The target is a DUF3263 domain-containing protein from Actinomycetes, and the sequence used here may be just one domain of it. The site is a mostly helical surface with a few adjoining loop residues.

Target sequence: MERDESGADAAAPGDGLTDQDRAVLDIARRAWAGPGAKERAIRERLGISPTRYYQLLNALLDDPRALAHDPVTVNRLRRTRDTHRTHR

Starting binder, a helical miniprotein of 94 residues: SMSPEERRKREEAKREIARLLPKLKREITEAVERGEEFEQIYEYYLERFIDEVRRRLPEFSLNELLDIIEEVFEEEGFSMARYEEEAVRKRRAR

The two are predicted to dock like this:
Amino acid sequence: MERDESGADAAAPGDGLTDQDRAVLDIARRAWAGPGAKERAIRERLGISPTRYYQLLNALLDDPRALAHDPVTVNRLRRTRDTHRTHR
Amino acid sequence: SMSPEERRKREEAKREIARLLPKLKREITEAVERGEEFEQIYEYYLERFIDEVRRRLPEFSLNELLDIIEEVFEEEGFSMARYEEEAVRKRRAR
């Protein structure tokens, strides 16, 4: 499947997010039965550790391209972070 | 493989990170006792912990530090899954 003039592509040029970035946001959007189930899904679907997943997610929450891509998820997660930081 | 000097530096980094870990564990335990949600606690305190480690060990890249931190966490039994298991066990005992 071709887009503009590229012969090969790993990510969509329009939003600047990689496939991994999108997969991280998708996992963050989903409801999980618990932290153990989420940890297993992170390892199996992304092939990374939970520590690395949360580092990637935190970086995405500050990225305006992620906000533009999925504003509902990003704004909800930002509000959770801001509430927690305010109680400190 | 890794030189003796590189291994020594990595071992020293592990000891420094392990020295910081008890404070992280206490902060998480206290937040759980207040009824805060575990994922929010983990995200907030983990971010602060990584920032502190980066300040103390500026000679390492972020990727190197994350690998070392993961090793220390495994050795100390610190993970999301272990906290979930303990919470279920605590509820049953009550």

All structures and binding effects below come from a model, and none has been measured. Each mutant is compared with the parent sequence, meaning the best design up to that point.

The first mutant is R34D+M80R, in binder helices 1 and 4. The model cannot place the starting binder reliably, so neither old residue has known partners. Predicted affinity decreases. The mutant's placement is also uncertain, and the charge reversal cannot be separated from the loss of methionine.

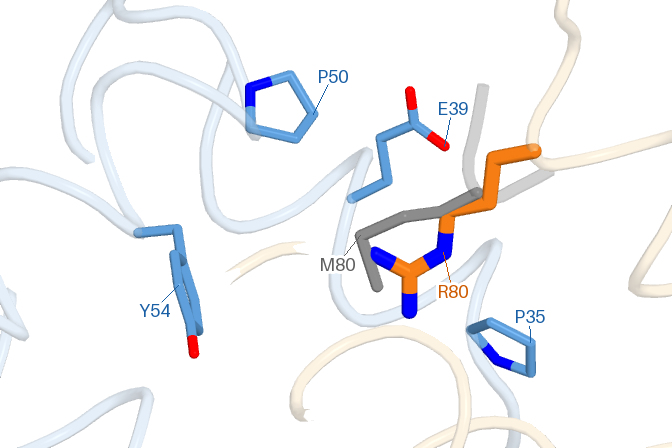
M80R near target P35, E39, P50 and Y54, with the old side chain gray, the new one orange and target residues blue. Here and below, any dashes link polar atoms that lie close in one sampled model; the discussion ignores those that don't recur across predictions.

E70R reverses a charge in helix 3, again with no dependable contacts to start from. This mutant is less likely to bind, by the model. No reliable complex emerges, though a positive charge may be unwelcome here.

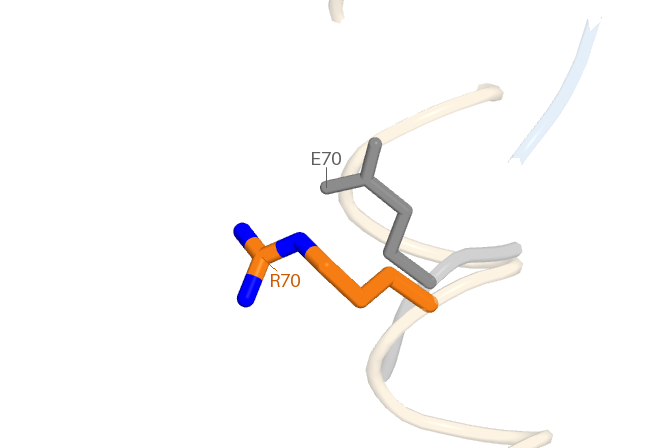
E70R, with the old binder laid onto the new pose and no target residue close enough to draw.

Q40Y puts an aromatic ring in helix 2, replacing a glutamine with no assignable partner. Predicted affinity is about the same, and the binding mode stays unresolved.

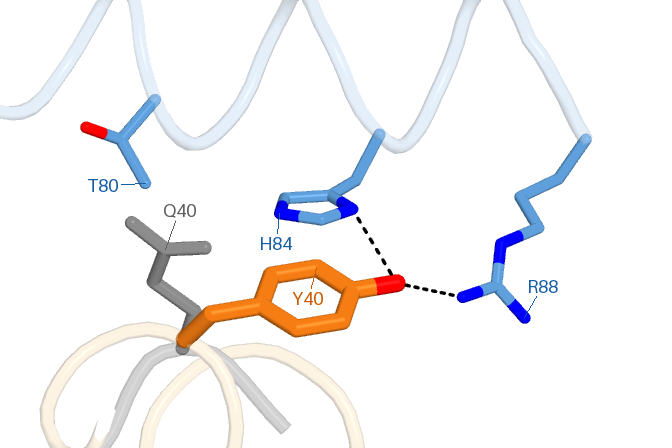
Q40Y with target T80, H84 and R88.

Y44W enlarges an aromatic residue one turn further along, whose contacts are likewise unknown. The prediction hardly moves, and the larger ring does not settle the binder in place.

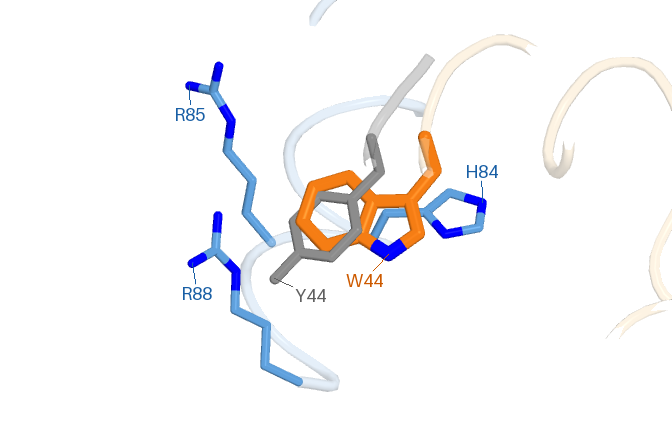
Y44W with target H84, R85 and R88.

Y44S trades the same tyrosine for a small polar side chain. Predicted affinity is again essentially unchanged, with placement still uncertain. Size at this position seems to matter little in this background.

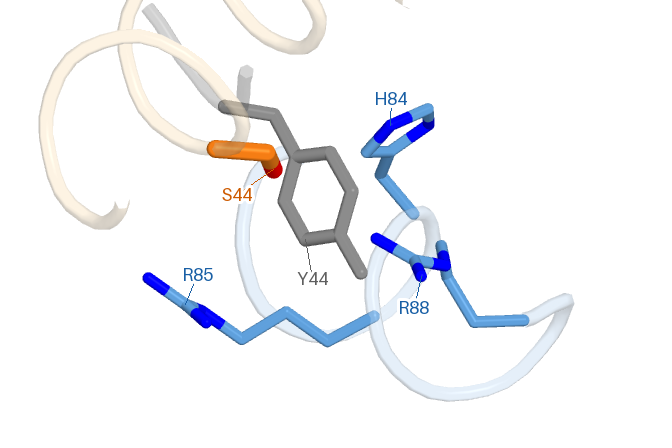
Y44S with target H84, R85 and R88.

Y44T+D67G changes that tyrosine along with a helix 3 aspartate, neither with defined partners. Predicted affinity is lower. There are no trustworthy contacts to explain it. Glycine could destabilize the helix, but threonine is also a mediocre helix former, so either may contribute.

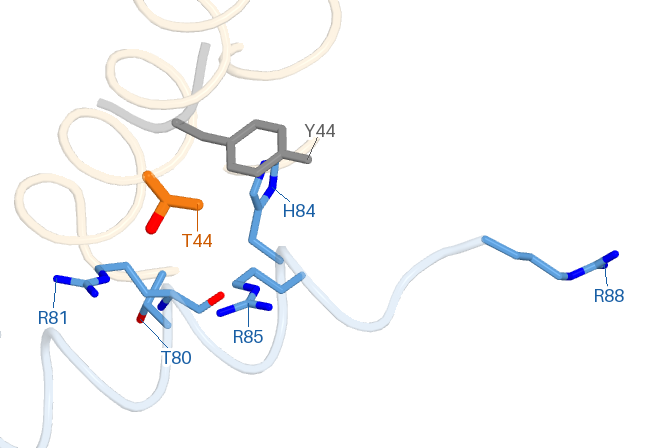
Y44T with target T80, R81, H84, R85 and R88.

E70D shortens the helix 3 glutamate, whose contacts are undefined, by one methylene. Predicted affinity increases, and this becomes the parent sequence. The binder now has a credible placement, with its D70 hydrogen bonding to target S49 and T51. The shorter side chain may hold its carboxylate more steadily against those two hydroxyl-bearing residues.

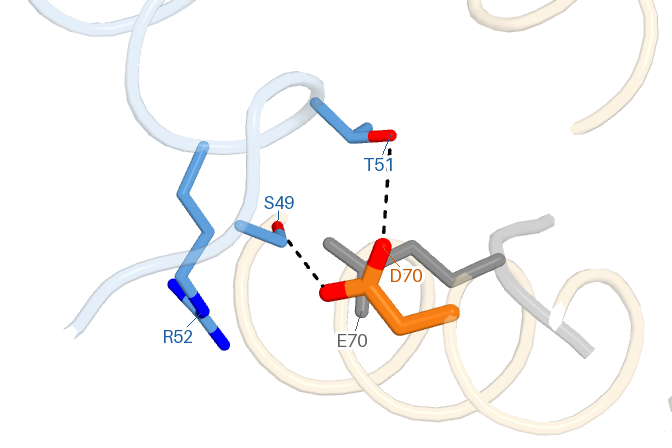
E70D with target S49, T51 and R52.

E47L replaces a helix 2 glutamate that forms a salt bridge with target R85. Predicted affinity is much higher, and the substitution is carried forward. The leucine rests against target N58. A likely explanation is that covering this part of the target with a nonpolar side chain is worth more than the ion pair, whose charges must give up water to meet.

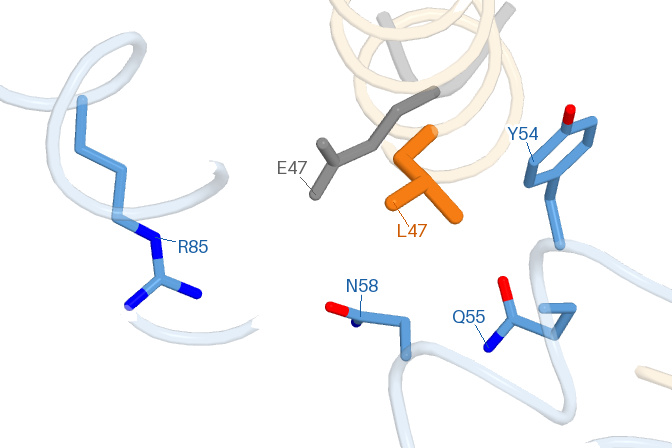
E47L with target Y54, Q55, N58 and R85.

In R48E+I50H, the old arginine has no consistent partner, while the isoleucine lies against target T51. The modelled interface deteriorates, so both are dropped. Binder E48 only grazes target R88, and H50 keeps the T51 contact while hydrogen bonding to target Q55. Binder L47 and L66 also pick up target Q55 and T51, respectively. These added contacts do not explain the loss, which might reflect burial of a polar histidine or the charge reversal.

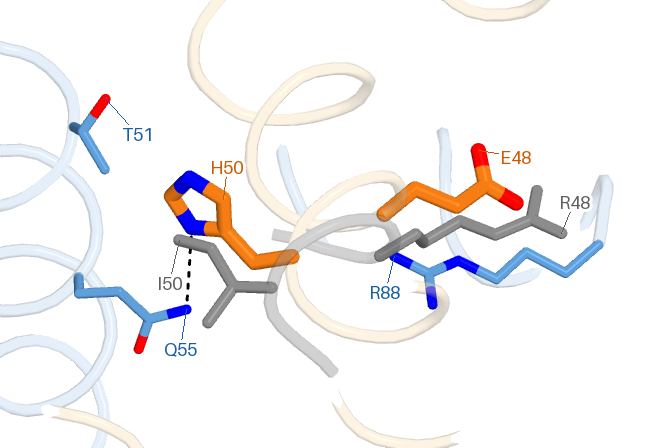
R48E+I50H with target T51, Q55 and R88.

E43L+E84Y replaces two binder glutamates. E43, in helix 2, touches target Y54, and E84, in helix 4, touches target P35 and hydrogen bonds to the backbone of G36. The modelled interface improves, and both substitutions enter the parent sequence. L43 reaches target Y54, L77, T80 and R81, while Y84 keeps P35 but loses the hydrogen bond. Elsewhere, binder E36 gains a hydrogen bond to target H84, and binder L66 meets target T51. Leucine plausibly suits its largely nonpolar surroundings better than a carboxylate does, but neither substitution is tested alone.

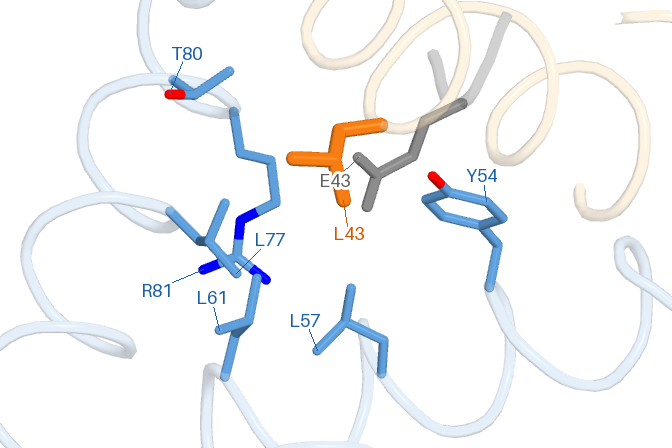
E43L with target Y54, L57, L61, L77, T80 and R81.

D70H puts an imidazole in place of the aspartate that hydrogen bonds to target S49 and T51. Predicted affinity holds level, and the parent sequence stays. The histidine simply leans on S49, binder I69 gains target T51, and binder L43 loses target L77. The new packing may offset the lost hydrogen bonds.

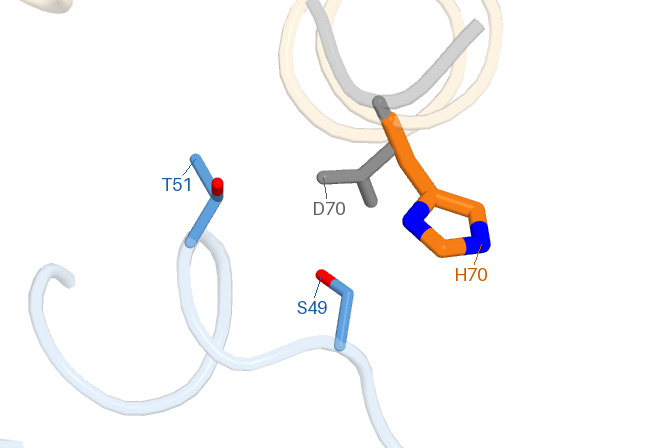
D70H with target S49 and T51.

L46F enlarges a helix 2 leucine that sits against target Y54. By the model, the mutant is about as likely to bind as before, and it is not kept. Phenylalanine touches both target T51 and Y54, and binder I69 also reaches T51, but binder E39 loses its packing against target K38. There appears to be room for a larger hydrophobic group, without a net reward.

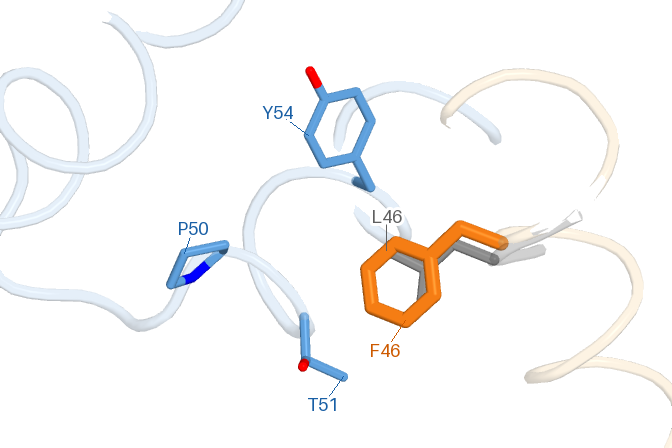
L46F with target P50, T51 and Y54.

L46N swaps that same leucine, next to target Y54, for an amide of similar size. Predicted affinity decreases. Asparagine makes only glancing contact with target T51 and Y54. Binder E39, Y42 and L66 lose their packing against target K38, P35 and T51, respectively, although binder S79 gains a hydrogen bond to target E39. Taken with L46F, this suggests that nonpolar character matters more here than exact shape.

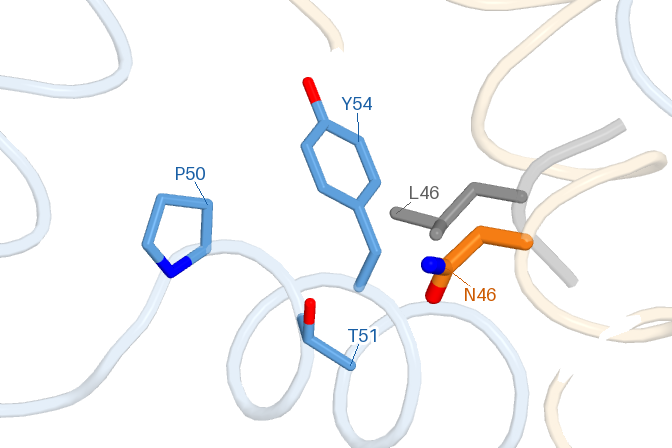
L46N with target P50, T51 and Y54.

E36L alters a binder loop residue that both touches and hydrogen bonds to target H84. There is no appreciable change in predicted affinity, so glutamate stays. Leucine maintains contact with the histidine, which suggests the hydrogen bond is replaceable.

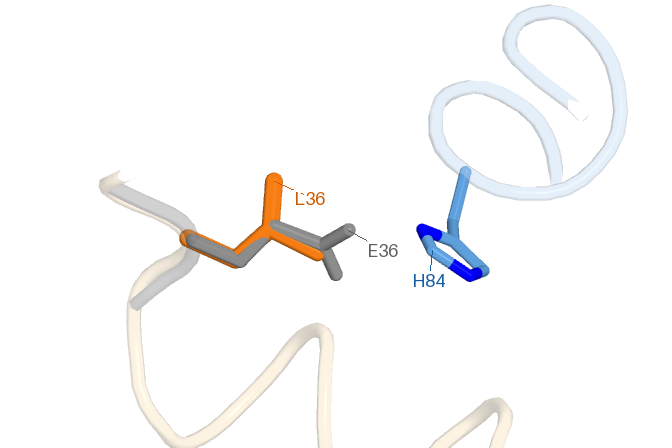
E36L with target H84.

E85R reverses the charge of a helix 4 residue that hydrogen bonds to the backbone of target G36. The modelled interface is neither better nor worse, and the substitution is left behind. Arginine finds no lasting partner, so the original bond probably contributes little.

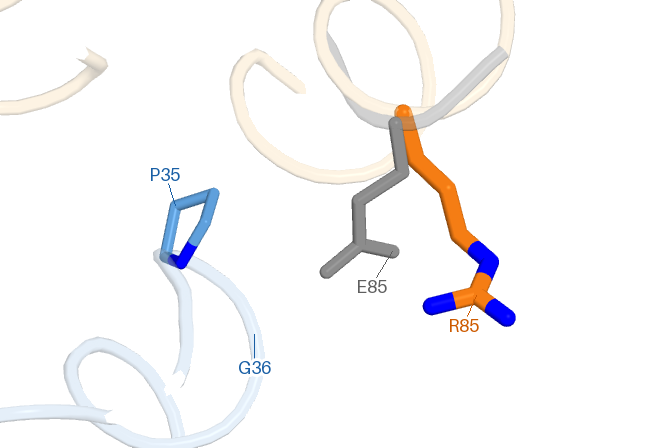
E85R with target P35 and G36.

Y44I+L47M changes two helix 2 residues, the tyrosine lying against target H84 and the leucine against target Y54 and N58. Predicted affinity is comparable, and the parent sequence is retained. I44 touches target R81 and H84, and M47 spans target Y54, Q55 and N58. Binder F38 gains target K38, while binder L46 and L66 lose target Y54 and T51, respectively. The packing seems merely redistributed, although opposing effects of the two substitutions could also cancel.

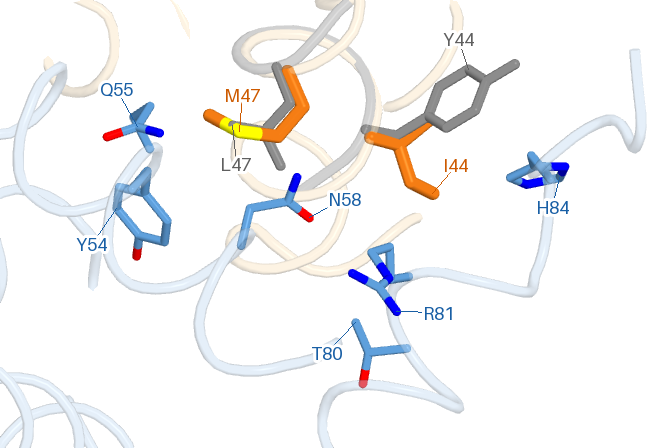
Y44I+L47M with target Y54, Q55, N58, T80, R81 and H84.

D70E restores the starting glutamate where aspartate hydrogen bonds to target S49 and T51. Predicted affinity is about the same, and aspartate is retained. The longer side chain forms a salt bridge with target R43 instead. Aspartate's earlier advantage thus appears to depend on context, perhaps fading once other contacts hold the binder in place.

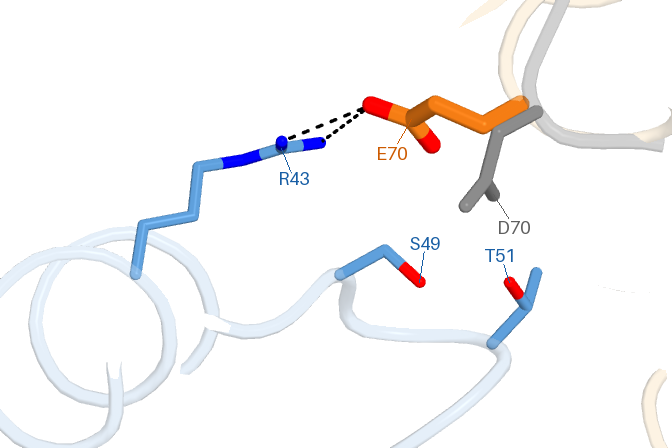
D70E with target R43, S49 and T51.

The best design overall is E43L+E47L+E70D+E84Y, with a confidently modelled interface and far higher predicted affinity than the starting binder.

Its sequence: SMSPEERRKREEAKREIARLLPKLKREITEAVERGEEFEQIYLYYLLRFIDEVRRRLPEFSLNELLDIIDEVFEEEGFSMARYYEEAVRKRRAR

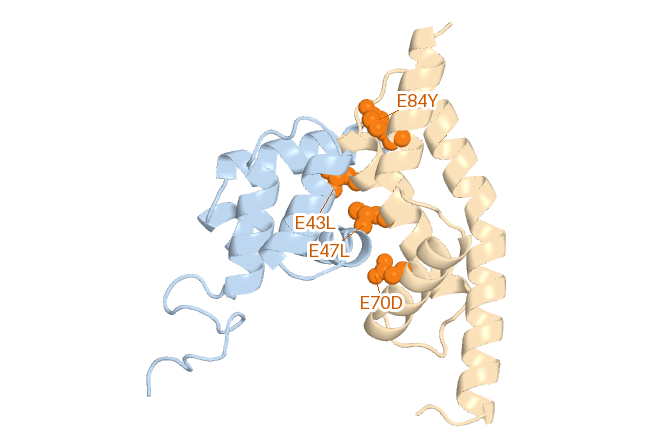
The whole final complex, with the target pale blue, the binder pale orange and side chains that differ from the start as orange spheres.

For this target, the predictions favor a nonpolar face on binder helix 2, with positions 43, 46 and 47 gathered around target Y54. Leucine in place of glutamate at 47 has the strongest support, and methionine is tolerated there alongside Y44I. Position 46 takes leucine or phenylalanine. Leucine at 43 extends the patch to target L77, T80 and R81, though its benefit is seen only together with tyrosine at 84, which joins binder F38 and Y42 around target P35.

Polar contacts border this patch. Binder N63 and D67 engage target R52, and binder E39 pairs with target K38, although none is probed on its own. At binder position 70, aspartate is the best-supported choice for target S49 and T51, with histidine or glutamate doing as well once the rest of the interface is established. The hydrogen bonds from binder positions 36 and 85 look dispensable, and position 44 accepts several kinds of side chain.

The model disfavors glutamate at 47, asparagine at 46 and, in the starting background, arginine at 70. R34D+M80R, Y44T+D67G and R48E+I50H also lower predicted affinity, though only the pairs can be judged. Extra contacts alone are a poor guide here, and the predictions most clearly reward keeping the face around target Y54 hydrophobic.